Biochemist: A loop arginine stands out at this site, beside a largely hydrophobic patch formed by helices. The target is a Corallincola monooxygenase, or possibly one domain of it, and the binder is a nanobody, numbered sequentially.

Target: MTDVILEIHFHSRGPWHQQLEDACRGLAEEIAQAPGLKWKIWTENRDTRLAGGIYLFANEADAEDFLLAHRKRLEALGVTEFESHLYEVNEQLSLITRAPL

Starting nanobody: QVQLQESGGGLVQAGGSLRLSCAASGQTSKIVTMGWFRQAPGKEREFVALIIFELSTTYYADSVQGRFTISRDNAETTVYLQMNSLKPEDTAVYYCAAYLYFLSTDEDDVDYWGQGTQVTVSS

Backbone model:
Amino acid sequence: MTDVILEIHFHSRGPWHQQLEDACRGLAEEIAQAPGLKWKIWTENRDTRLAGGIYLFANEADAEDFLLAHRKRLEALGVTEFESHLYEVNEQLSLITRAPL
Amino acid sequence: QVQLQESGGGLVQAGGSLRLSCAASGQTSKIVTMGWFRQAPGKEREFVALIIFELSTTYYADSVQGRFTISRDNAETTVYLQMNSLKPEDTAVYYCAAYLYFLSTDEDDVDYWGQGTQVTVSS
Repeated sequence: MTDVILEIHFHSRGPWHQQLEDACRGLAEEIAQAPGLKWKIWTENRDTRLAGGIYLFANEADAEDFLLAHRKRLEALGVTEFESHLYEVNEQLSLITRAPL
Repeated sequence: QVQLQESGGGLVQAGGSLRLSCAASGQTSKIVTMGWFRQAPGKEREFVALIIFELSTTYYADSVQGRFTISRDNAETTVYLQMNSLKPEDTAVYYCAAYLYFLSTDEDDVDYWGQGTQVTVSS
């Protein structure tokens, strides 16, 4: 099985930083229970008004299942324009740079 | 289009309680967040509370934290504001607000407004 990276980003009207933490703490706990998820890094760029996440999954199937469910959740939160990308992980190169695989 | 109708305002003694309701009608399936703002005489309208439907997360202005509770009816697009330990400074017109996006406390981001209901807290 090969680790995969799921990258999601969307145009965000906010919230940012502490307000995002307060609004999404419960969601973060739910995401932490996602099958196959090893970790998620929550990302935000207020200057370009982009928000999203970088997810490491143990396999592609779990990442795809999560994406389908999470897409619906983002739509229910009013997010209408988002991109998602799945990447295979080059394990040897990533370990040289100390990736937390 | 969405219409918001507030109810439950009135006159109450300081230290008392009051419960506001806001019922949404029309194209309510796109509503993501509902909440309350208030405007006291001579002041700008200010955020009070909101609830994000999908997350069930509630958010409060510092001035009402611990005294006010926002909730929703799971069966309908209706939100409630339970106001306890009321003070004269809580006197204001309370406006229901609806958002098509999950979080903002900025009134300029509100997508739909109600007409307001008066709350008066006497000493």

Structural biologist: The nanobody's CDR3 meets target Arg13, Pro15 and Leu77, while CDR2 lies against the helices. Structures and outcomes alike are computed, so every verdict comes from a prediction rather than an assay.

Biochemist: In CDR3, Tyr101 hydrogen-bonds to the target's Ser12–Gly14 loop, and Leu103 touches target Pro15 and Gln19. Do Y101S and L103M together impair binding?

Structural biologist: No, predicted binding is left intact, and the starting nanobody remains the working design. Ser101 hydrogen-bonds to target Arg13 and Met103 touches Pro15. The effects could be small or could cancel.

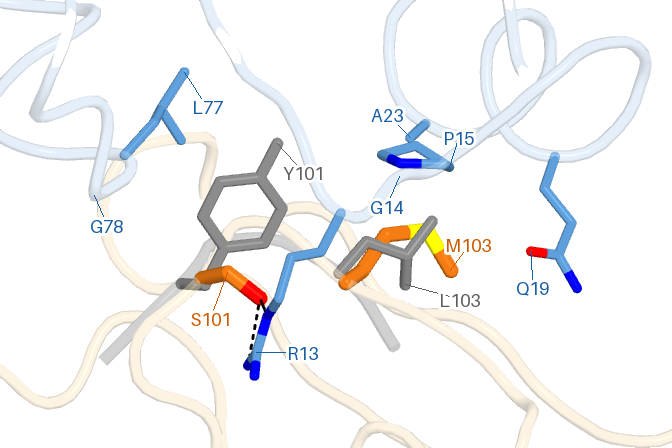
Y101S and L103M near target Arg13 and Pro15, with old side chains gray, new ones orange and target residues blue. Here and below, any dashes link polar atoms that lie close in one sampled model; only those that persist from model to model count as bonds in the text.

Biochemist: Now L103M comes with D108E, at a CDR3 position lacking steady target contact. Is binding better or worse?

Structural biologist: Better, by prediction, and both substitutions are kept. Met103 touches target Pro15, Glu108 makes no lasting contact, and the binder's Phe102 gains target Cys24. Flexible methionine may let its neighbor settle in, but neither substitution is isolated.

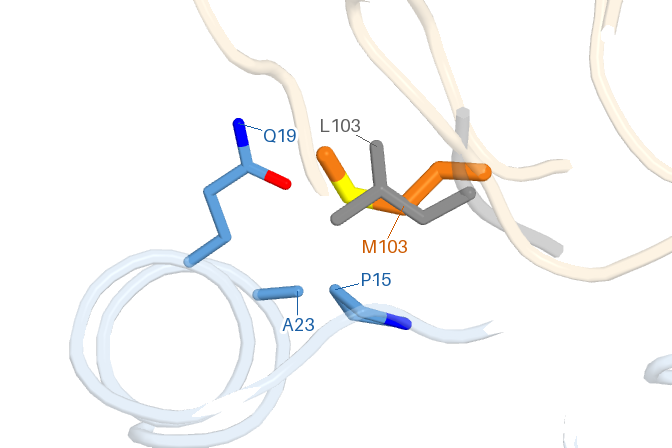
L103M beside target Pro15, Gln19 and Ala23.

Biochemist: Tyr101 now hydrogen-bonds to target Ser12 and Arg13 and also touches Gly78 and Val79. Is binding enhanced by Y101L?

Structural biologist: No, it is predicted to diminish. Leucine retains only target Arg13 and Gly78, without hydrogen bonds. A branched side chain may cover this loop less well than a flat ring.

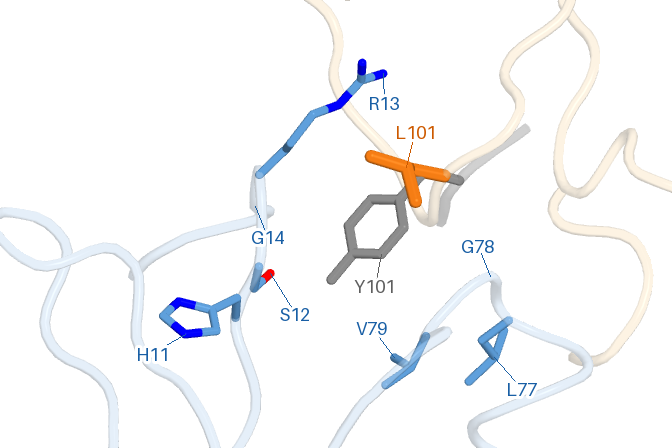
Y101L near target Ser12, Arg13 and Gly78.

Biochemist: Leu55 in CDR2 rests on target Leu27 and Leu77, while Leu100 in CDR3 grazes Gly78. How would binding shift with L55F and L100N?

Structural biologist: It would likely weaken greatly. Phe55 trades target Leu77 for Arg73, and Asn100 remains peripheral. Losing leucine-against-leucine packing could matter, as could the polar asparagine.

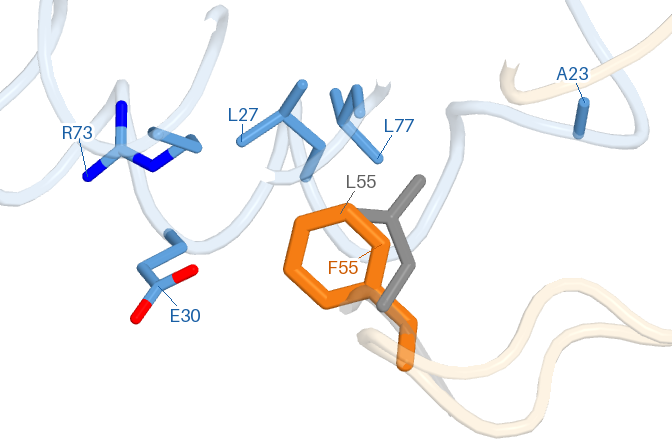
L55F among target Leu27, Arg73 and Leu77.

Biochemist: Does Y101F, removing the hydroxyl from the tyrosine on the target's arginine loop, impair binding?

Structural biologist: No, predicted binding improves, and Phe101 joins the working design. It lies against target Arg13 without tyrosine's hydrogen bonds, so those appear dispensable. The ring may be what counts, since aromatic faces suit arginine.

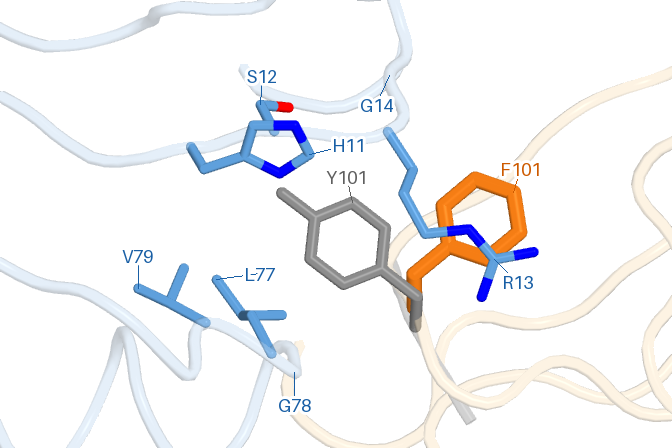
Y101F beside target Ser12 and Arg13.

Biochemist: Thr57 in CDR2 brushes target Ala23, and Phe101 contacts Arg13. Does the mutant with T57Y and F101E bind better or worse?

Structural biologist: Worse; predicted binding drops. Tyr57 reaches target Asp22 and Ala23, and Glu101 forms a salt bridge with Arg13. Charge pairing may not repay the lost ring, though the tyrosine could also be responsible.

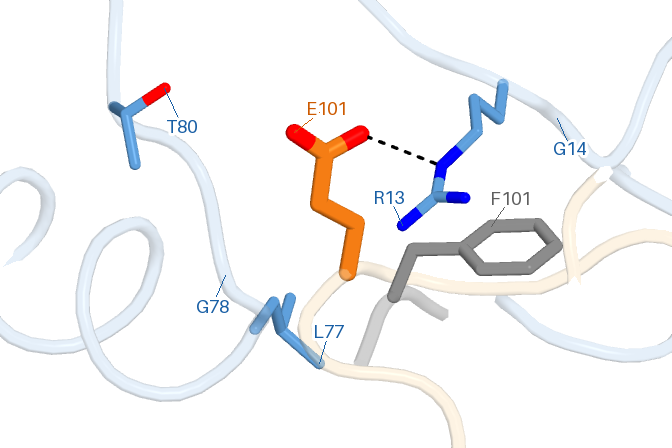
F101E next to target Arg13 and Gly14.

Biochemist: Leu100 skims target Arg13 and Gly78, next to Phe101 on that arginine. Is binding enhanced by L100M with F101V?

Structural biologist: No, it is sharply diminished in the prediction. Met100 stays marginal and Val101 still touches target Arg13. The contacts explain little, although valine offers much less surface than a ring.

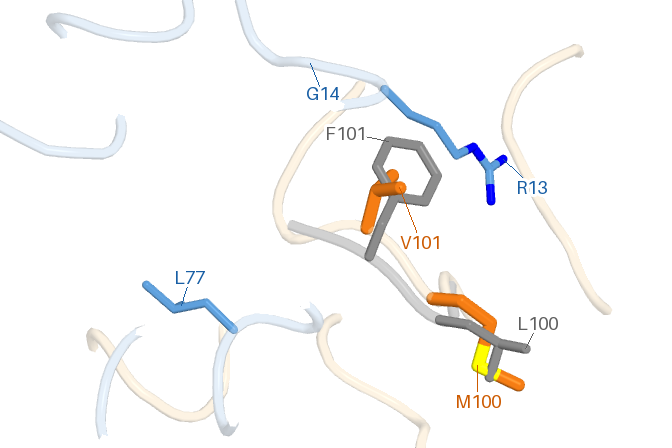
F101V and L100M near target Arg13, Gly14 and Leu77.

Biochemist: Tyr59 in CDR2 leans on target Asp22. Phe102 contacts target Pro15, Ala23, Cys24 and Leu77, sharing a backbone hydrogen bond with that leucine. How would binding shift with Y59N and F102Y?

Structural biologist: It would probably weaken a great deal. Asn59 has no steady contact, while Tyr102 keeps most of its partners but loses target Ala23. Either the missing ring at 59 or a hydroxyl in hydrophobic surroundings could be costly.

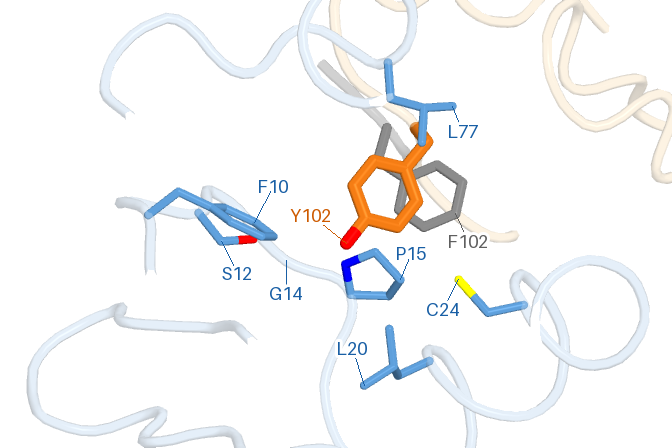
F102Y amid target Pro15, Cys24 and Leu77.

Biochemist: Ile52 in CDR2 only grazes target Ala23 and Leu77, and Leu100 is similarly marginal. Do I52Y and L100W impair binding?

Structural biologist: Yes, predicted binding is severely impaired. The mutant has no reliable placement on the target, so its contacts are unknown. The larger rings may crowd the binder's own loops.

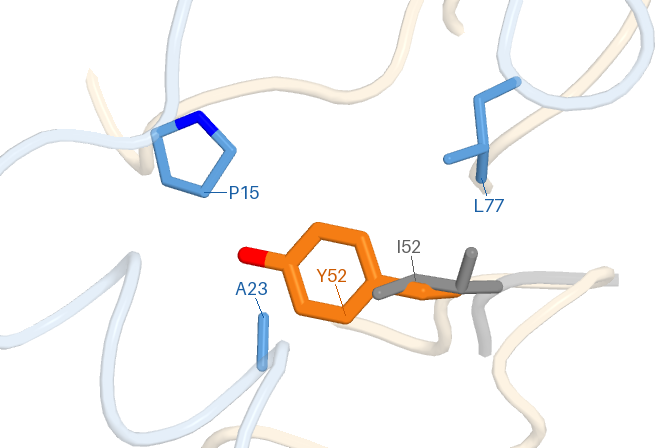
I52Y with target Pro15, Ala23 and Leu77.

Biochemist: What about F101M alone, replacing the ring on target Arg13: better or worse?

Structural biologist: Far worse, computationally. Methionine touches target Ser12, Arg13 and Gly78, but the backbone hydrogen bond from the binder's Asp109 to Arg13 disappears. A rigid ring may organize this region better than a flexible chain.

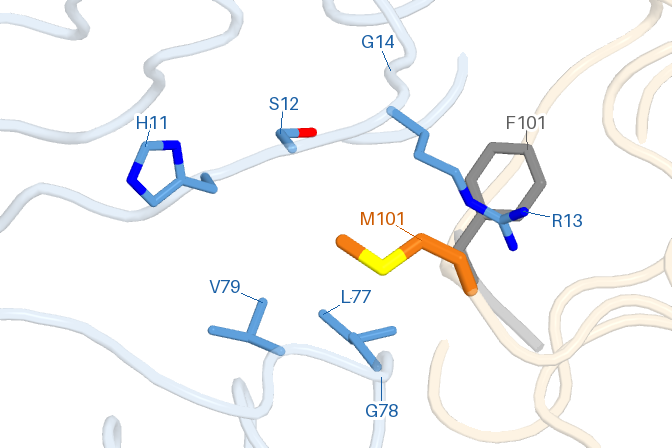
F101M near target Ser12, Arg13 and Gly78.

Biochemist: Leu55 sits on target Leu77, and Asp111 in CDR3 forms a salt bridge with Arg13. Is binding enhanced by L55R and D111W?

Structural biologist: No, it is predicted to fall steeply, with no trustworthy binding arrangement. The pair puts charge by a hydrophobic patch and removes a charge partner, and either might do the damage.

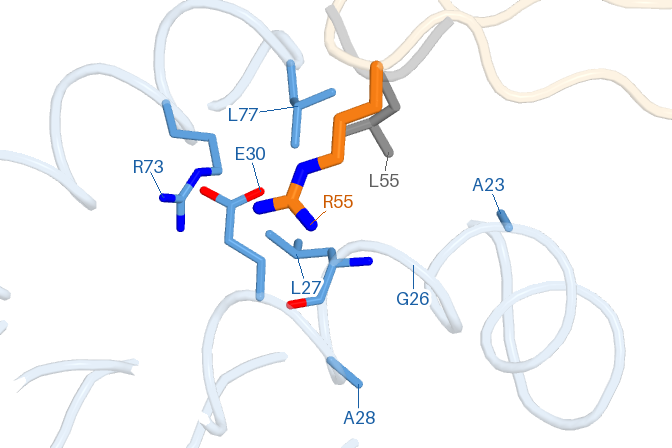
L55R, laid onto the earlier design's pose, near target Leu27, Arg73 and Leu77.

Biochemist: How would binding shift with L100S alone, given leucine's faint contact with target Arg13 and Gly78?

Structural biologist: It would likely weaken, even though serine gains a hydrogen bond to target Arg13. The contacts don't explain that; perhaps leucine supports the shape of CDR3.

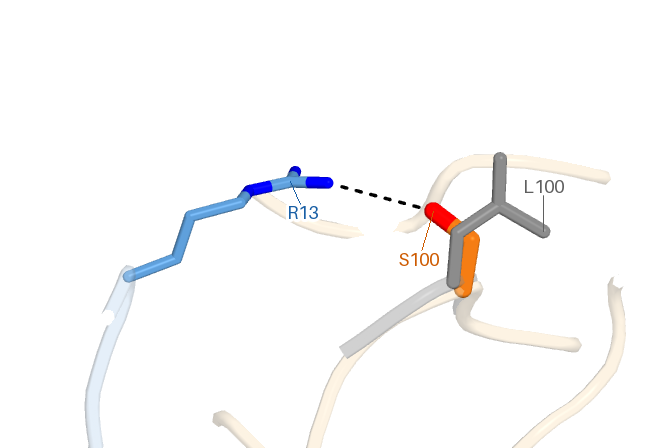
L100S beside target Arg13.

Biochemist: Ile52 lies at the edge of target Ala23 and Leu77, and Tyr59 against Asp22. Do I52R and Y59I impair binding?

Structural biologist: Yes, heavily in the prediction, and no dependable pose emerges. Arginine may be hard to accommodate near that nonpolar surface, and isoleucine lacks tyrosine's reach, but their effects can't be separated.

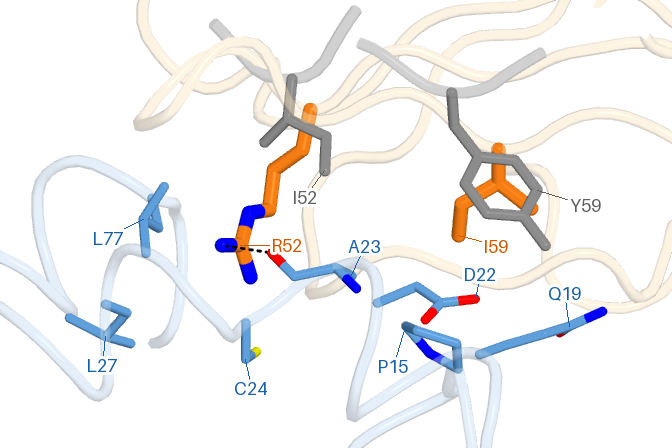
I52R and Y59I with target Asp22, Ala23 and Leu77.

Biochemist: Does F101S, exchanging the ring on target Arg13 for a small polar group, bind better or worse?

Structural biologist: Much worse, as modelled. Serine hydrogen-bonds to target Arg13, apparently a poor replacement for aromatic packing. The earlier serine mutant held level, but it was compared with the tyrosine-bearing start and also carried L103M.

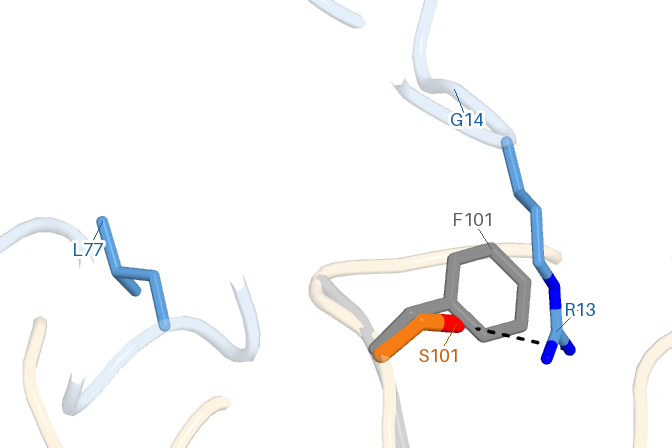
F101S near target Arg13 and Gly14.

Biochemist: With Leu55 on target Leu77 and Phe101 on Arg13, is binding enhanced by L55E plus F101A?

Structural biologist: No, expected binding is greatly diminished, and the mutant can't be placed with confidence. Losing hydrophobic packing in two loops at once is a plausible cause.

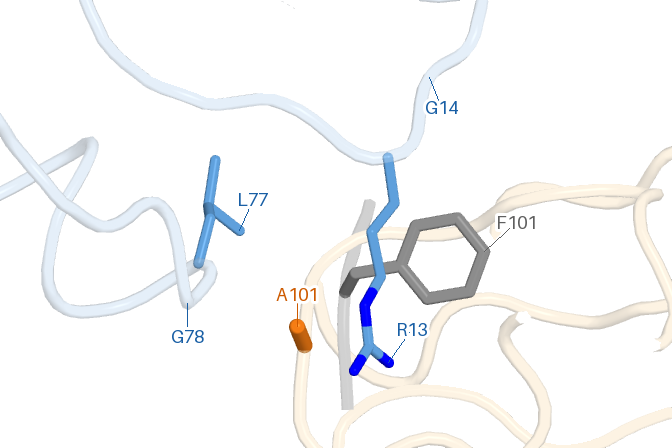
F101A beside target Arg13, Leu77 and Gly78.

Biochemist: In the working design, Met103 touches target Pro15, Gln19 and Ala23, while Glu107 in CDR3 has no steady partner. How would binding shift with M103W and E107P?

Structural biologist: It would probably strengthen, and both are kept. Trp103 spreads across target Pro15, Leu20, Ala23 and Cys24, as the binder's Phe102 gives up the latter two. Pro107 makes no stable contact. Tryptophan may fill the patch better and proline may stiffen the loop, but neither is isolated.

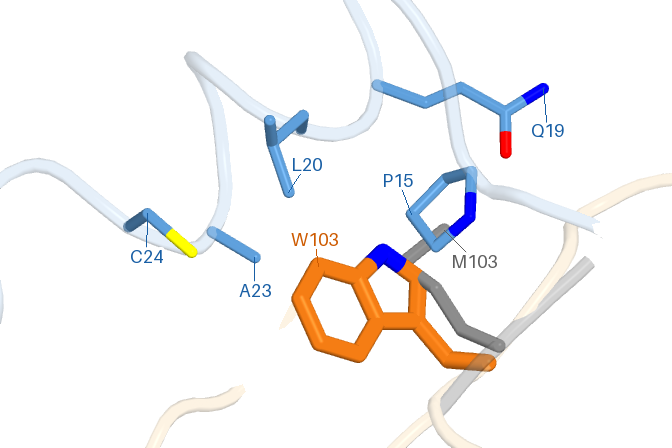
M103W against target Pro15, Leu20, Ala23 and Cys24.

Biochemist: Which design is best overall?

Structural biologist: That last mutant, carrying Y101F, L103W, E107P and D108E relative to the start. Its predicted binding is far better than the starting nanobody's, with moderate confidence in the interface.

Final nanobody: QVQLQESGGGLVQAGGSLRLSCAASGQTSKIVTMGWFRQAPGKEREFVALIIFELSTTYYADSVQGRFTISRDNAETTVYLQMNSLKPEDTAVYYCAAYLFFWSTDPEDVDYWGQGTQVTVSS

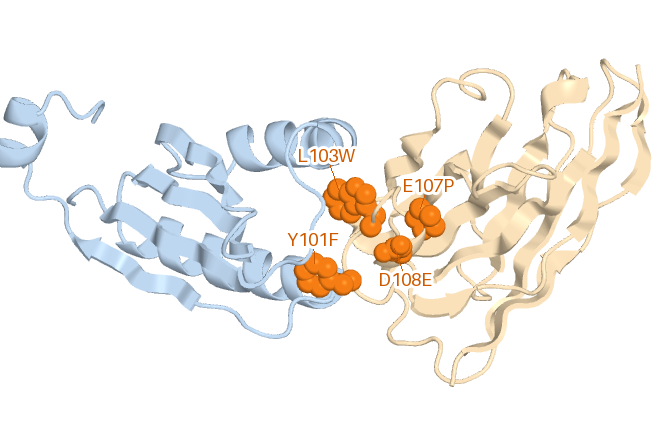
The final complex, with the target pale blue, the binder pale orange and side chains that differ from the start as orange spheres.

Biochemist: So what does this target want from a binder?

Structural biologist: The predictions favor a hydrophobic, aromatic center in CDR3: Phe101 against target Arg13, Phe102 on Phe10, Pro15, Leu77 and Val79, and Trp103 between Pro15 and the helix bearing Ala23. Only the preference at 101 rests on single substitutions. Around that center, the binder's Asp111 and the backbone of Asp109 hold target Arg13, Thr105 hydrogen-bonds to Gln19, Tyr59 to Asp22, and Leu55 packs against Leu27.

They favor keeping Leu100 despite its sparse contacts, and avoiding nonaromatic residues at 101, even ones offering a polar bond to the arginine. Larger residues at 52, aromatic or charged ones at 55, and replacements for Tyr59, Phe102 or Asp111 also look unfavorable, though that evidence comes only from paired substitutions.